User: The target is a carrier domain-containing protein from Actinomycetes.

Target sequence: MSIEAKSADSDVRARVRSIILQVAPNPGGVQEGRTLLVEHLEYHSLALLELGFALEDEFDLPPLDQAQVQHITTVEEIEDLVLGLIEQNAAKDAAESRD

Starting minibinder: SNFLLLEIKELQKELEELLREYSSDELETFQRVLRRLEEKMKEAEDEGDERMEIYERLFEILKRAFNEMIEEIEEELREAQ

The predicted pose of the binder on its target:
Amino acid sequence: MSIEAKSADSDVRARVRSIILQVAPNPGGVQEGRTLLVEHLEYHSLALLELGFALEDEFDLPPLDQAQVQHITTVEEIEDLVLGLIEQNAAKDAAESRD
Amino acid sequence: SNFLLLEIKELQKELEELLREYSSDELETFQRVLRRLEEKMKEAEDEGDERMEIYERLFEILKRAFNEMIEEIEEELREAQ
Repeated sequence: MSIEAKSADSDVRARVRSIILQVAPNPGGVQEGRTLLVEHLEYHSLALLELGFALEDEFDLPPLDQAQVQHITTVEEIEDLVLGLIEQNAAKDAAESRD
Repeated sequence: SNFLLLEIKELQKELEELLREYSSDELETFQRVLRRLEEKMKEAEDEGDERMEIYERLFEILKRAFNEMIEEIEEELREAQ
């Protein structure tokens, strides 16, 4: 992975973290290491739905199905999900770009 | 479809009445989420979008969450007597 690709991923992760904290019931609960969405940031089901909509809008993602998110517990896992979806959209757009 | 959007509007009205009498961060979050879901369903309906099925499932989840919140409020009011 090139330095430029790592920088782009880091930029996306920073944007995702910012949104997670903006939506979080307790943004002050972030941890030095691994931050848990429920235990630390006090996310409940409704806040998780609000987060999903905010991420969809920011990154132009397809709707997040409950099956995709039901096992996610940490901030980093949300970052990984969003990065994966962005990559999928980029691959799809490349296949259709001659339009 | 159209009847789901009418259902959302009825729930929004009930929620507005509740918020005038009993306010909480959770109910305000519910209001924001319900408003956003309505907007997304309208966009999906206009485009004939397969994403509508996902939004319908999310609305079912919101209805259950609302009923649970109402049951908790009613329990608290009963116990306060």

All structures and outcomes here, whether gains, losses or ties, are computed rather than measured.

What do R36I and L37F do in the binder's second helix?

Advisor: Predicted affinity holds steady, so the starting sequence remains the working design. Both positions still lie against the target's F53, but isoleucine cannot keep R36's salt bridge to the target's D57. The binder's T29 also loses contact with the target's L46.

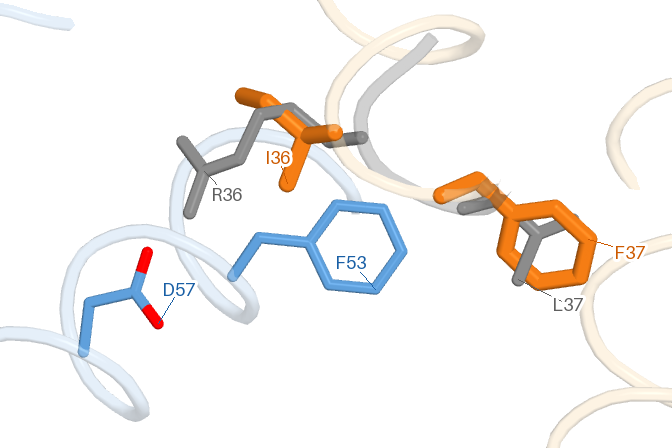
R36I and L37F beside the target's F53 and D57, with old side chains gray, new ones orange and target residues blue. Throughout, dashed lines are the polar contacts of just the one model drawn; the text counts only contacts that most of the models share.

User: What about E26Q with F30P, in the same helix?

Advisor: The modelled interface deteriorates sharply, leaving no reliable pose, and both edits are dropped. The binder's F30 rested against the target's L46, which E26 only grazed. Proline removes the aromatic ring and disrupts helical hydrogen bonding, making it the likelier cause, though it is not tested alone.

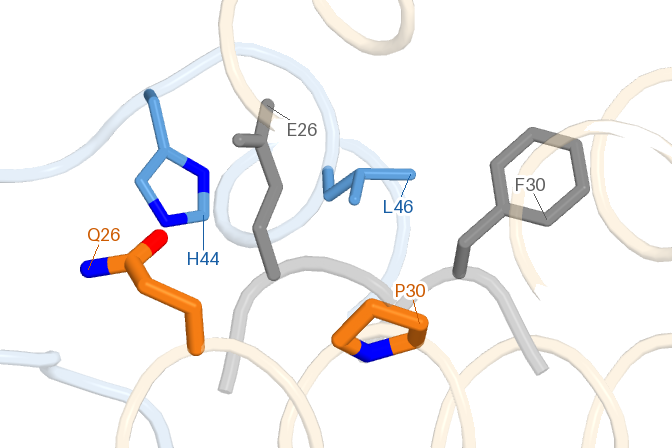
F30P and E26Q near the target's H44 and L46.

User: And R32S with K40Q, also in helix 2?

Advisor: The calculation is indifferent, and neither edit is kept. S32 gives up the salt bridge to the target's E50, while Q40 loses those to E56 and D57 and only brushes F53. The binder's I61 gains the target's L49 as L58 leaves F53. These charge pairs appear dispensable here.

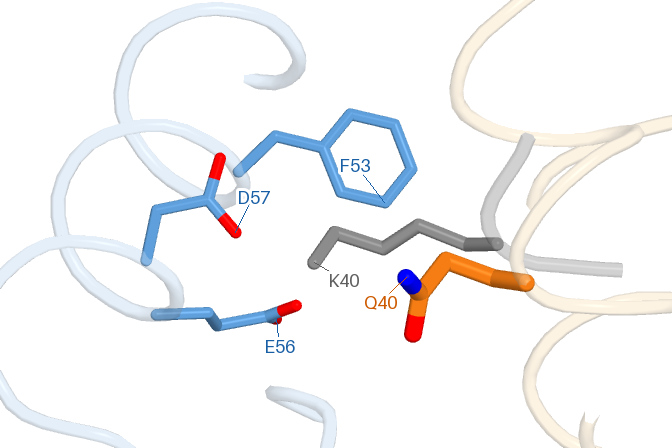
K40Q with the target's F53, E56 and D57.

User: How does R32Q fare with L62H, in helix 3?

Advisor: This is expected to be a much weaker binder, with no dependable pose, and it is discarded. Since the binder tolerated losing R32's bridge to the target's E50 before, suspicion falls on L62H, which puts a polar ring where leucine met the target's hydrophobic L49.

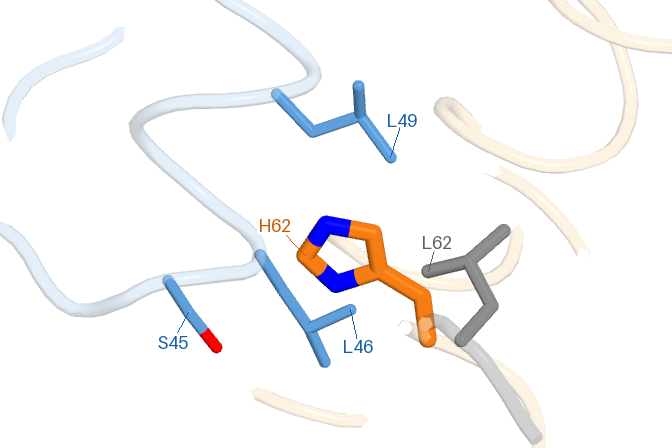
L62H near the target's S45, L46 and L49.

User: What does E26M do alone?

Advisor: The modelled interface is no better or worse, so E26 stays. Methionine lies against the target's H44 and L46, where glutamate hardly reached L46, but the added contact brings no clear benefit.

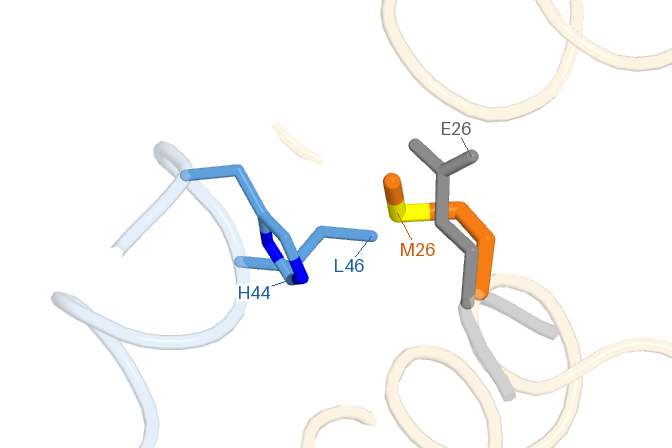
E26M beside the target's H44 and L46.

User: What about L6E with T29L?

Advisor: Predicted affinity is about the same, and the pair is set aside. Binder position 6, in helix 1, has no lasting target contact either way. L29, in helix 2, keeps threonine's contact with the target's L46 and adds E50, while the binder's L58 picks up the target's L49.

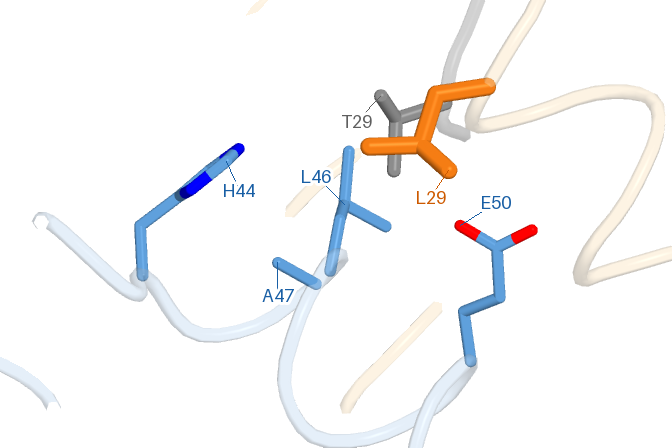
T29L with the target's H44, L46, A47 and E50.

User: And L58N, in helix 3?

Advisor: Predicted affinity rises, and L58N enters the working design. Leucine leaned on the target's F53. Asparagine instead hydrogen-bonds to the backbone of the target's L64 and Q66 and sits against Q66, while the binder's I61 gains the target's Q70. The small amide probably suits this spot because it can satisfy backbone groups that leucine cannot.

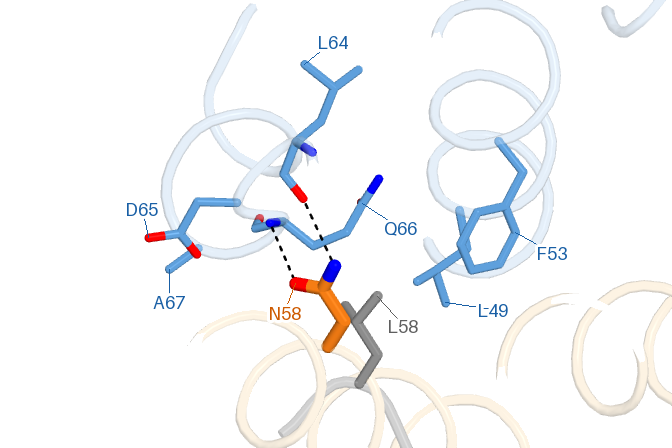
L58N among the target's L49, F53, L64, D65, Q66 and A67.

User: What happens with T29L and R51D together?

Advisor: The pair is predicted to stabilize the complex, and both edits are carried forward. L29 again adds the target's E50 to its L46 contact, while position 51, in helix 3, touches the target's P63 as either residue. T29L was neutral alongside L6E, so the gain could come from R51D, the combination or the new N58 background.

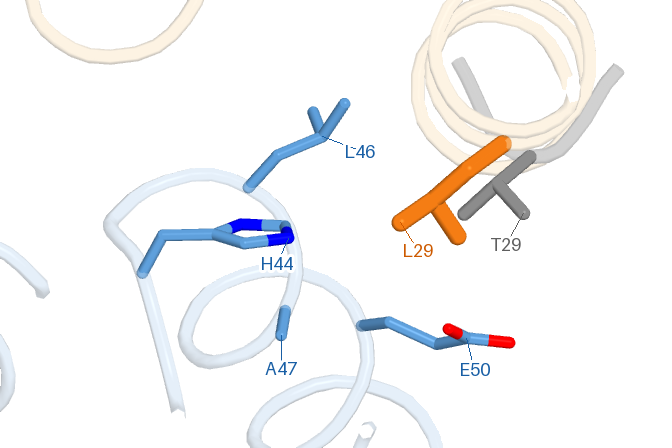
T29L near the target's H44, L46, A47 and E50.

User: What about E47S, in helix 2?

Advisor: The calculation shows no preference, so the binder keeps E47. Neither side chain makes a persistent target contact.

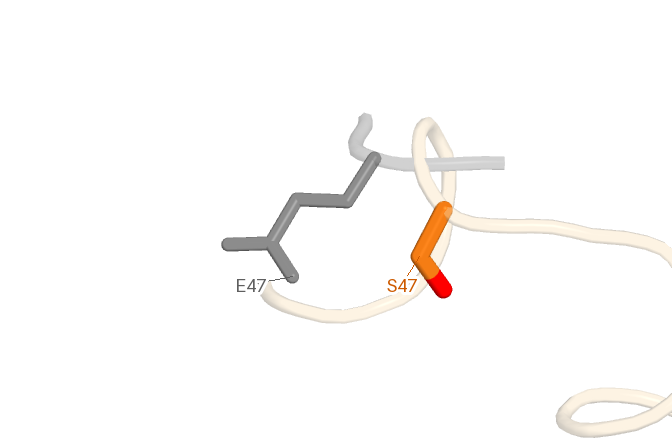
E47S, with no target residue close enough to draw.

User: How about R36L with I54V, one each in helices 2 and 3?

Advisor: Predicted affinity falls steeply, and neither is kept. L36 retains the target's F53 but loses the D57 salt bridge, while the smaller V54 still meets the target's P63 and D65. Elsewhere, the binder's V33 shifts from the target's L46 to L49, N58 gains L49, A65 gains L46, and I61 loses Q70. This suggests the binder sits differently, but neither edit can be singled out.

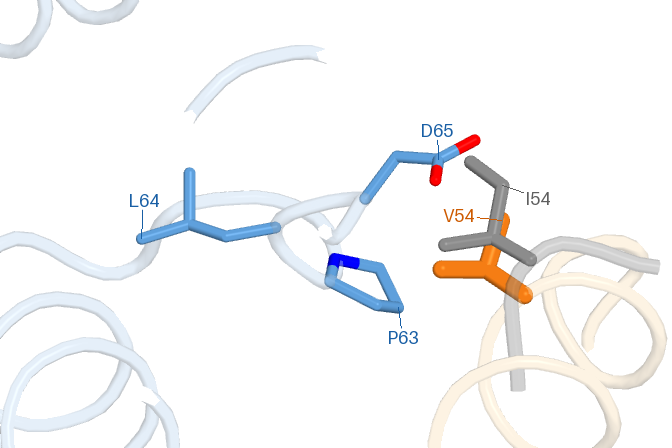
I54V beside the target's P63, L64 and D65.

User: And R36L with R57K, in helix 3?

Advisor: These edits are disfavored by the calculation and dropped. K57 preserves the salt bridge to the target's D65, while L36 keeps F53 but forfeits D57. The binder's N58 loses its backbone hydrogen bonds and meets the target's L49, and I61 leaves Q70. R36L is common to this loss and the previous one, but R36I with L37F removed the same bridge harmlessly from the starting design, so any need for that charge seems to depend on context.

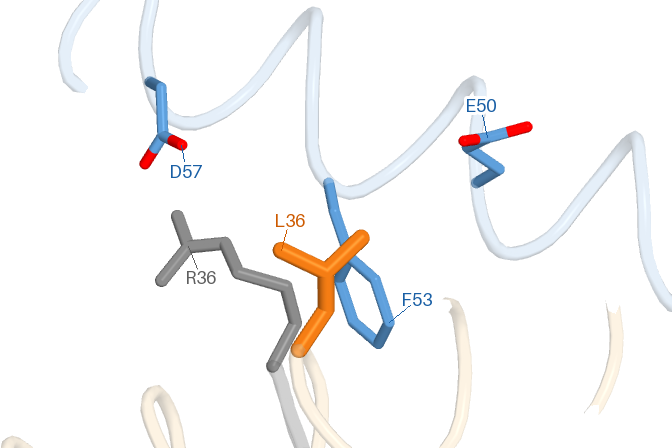
R36L with the target's E50, F53 and D57.

User: What do R36K and M41V do in helix 2?

Advisor: The modelled interface improves, and both join the working design. Like arginine, lysine offers a hydrocarbon stem to the target's F53 and a positive tip to D57. Binder position 41 has no regular target contact before or after. The contacts therefore do not explain the gain or show which edit supplies it.

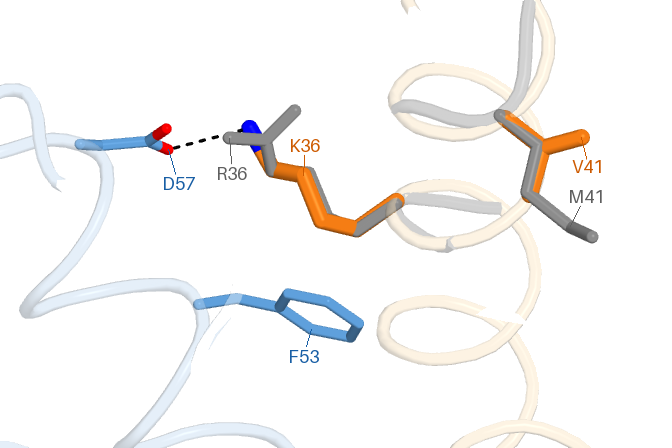
R36K and M41V, with the target's F53 and D57.

User: What does E47S do on this background?

Advisor: Predicted affinity again barely moves, and the edit is left out. The position still has no stable contact with the target.

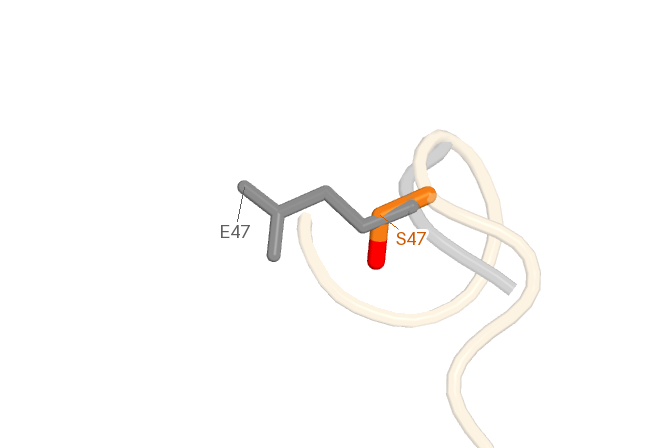
E47S, with no target residue near enough to show.

User: What about I54F and A65S, both in helix 3?

Advisor: This is expected to be an equally strong binder, and the working design stands. F54 keeps the target's P63 and D65, and position 65 grazes the target's L46 instead of S45. The binder's N58 loses its hydrogen bonds and Q66 contact, while V33, N58 and I61 all gain the target's L49. That extra packing may compensate.

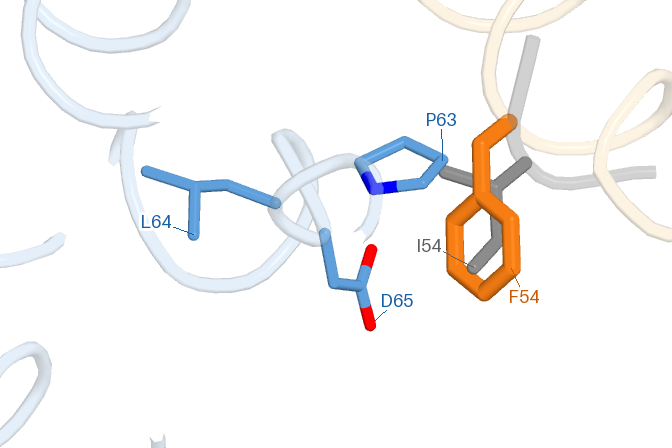
I54F beside the target's P63, L64 and D65.

User: And A80N, near the end of helix 3?

Advisor: It is predicted neither to stabilize nor to destabilize the complex, so A80 stays. Neither alanine nor asparagine holds a contact with the target.

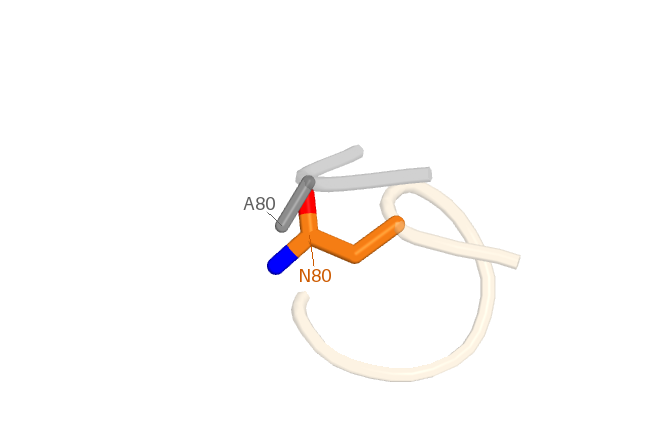
A80N, with the old binder laid onto the new pose and no target residue close enough to draw.

User: How does E26M fare with A65S?

Advisor: The modelled interface is essentially as good as before, and neither is adopted. M26 rests on the target's H44, where glutamate only skimmed L46. S65 lightly touches the target's L46 as well as S45, which alanine already grazed.

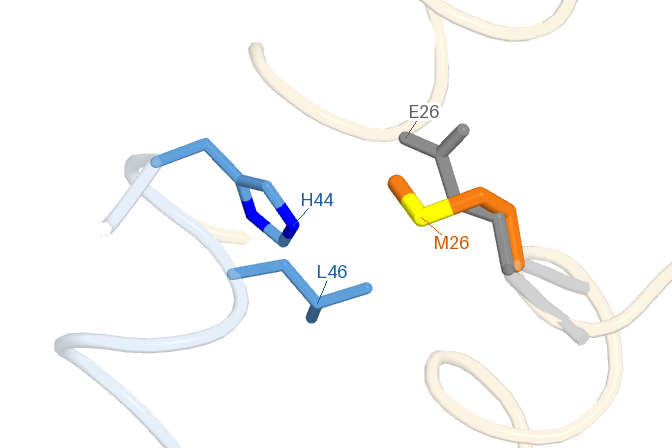
E26M near the target's H44 and L46.

User: Which design comes out best, and what does this target want?

Advisor: The best carries T29L, R36K, M41V, R51D and L58N. It has a confidently modelled interface and is expected to be a far stronger binder than the start.

Final sequence: SNFLLLEIKELQKELEELLREYSSDELELFQRVLRKLEEKVKEAEDEGDEDMEIYERNFEILKRAFNEMIEEIEEELREAQ

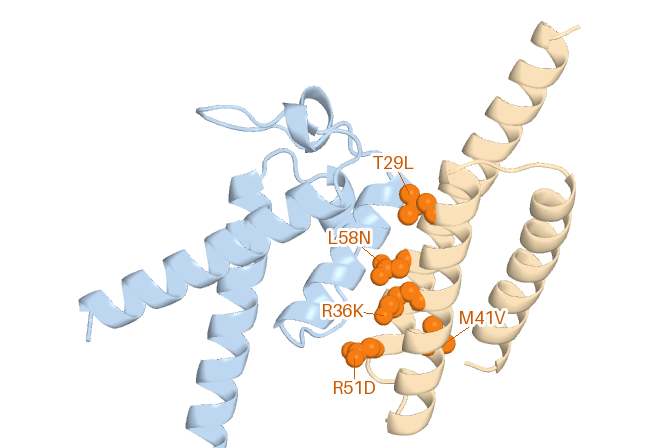
The final complex, with the target pale blue, the binder pale orange and side chains that differ from the start as orange spheres.

The predictions favor a hydrophobic face on binder helices 2 and 3. The binder's L29, F30 and V33 cover the target's L46, V33 and L37 meet F53, and L62 meets L49. Further along, the binder's D51, I54 and Y55 lie against the target's P63, and I61 against Q66 and Q70. The only gain traced to a single edit is asparagine at binder position 58, whose amide reaches the backbone of the target's L64 and Q66.

Positive side chains complement the target's acidic residues: the binder's R32 pairs with E50, K36 with D57, K40 with E56 and D57, and R57 with D65. Those at 32 and 40 were replaceable in the starting design, while the calculation favors a background with lysine at 36.

The predictions argue against proline at binder position 30, histidine at 62, and leucine at 36, especially with valine at 54, although each was tried only alongside another edit. They show little to gain from the changes tried at peripheral positions 26, 47, 65 and 80.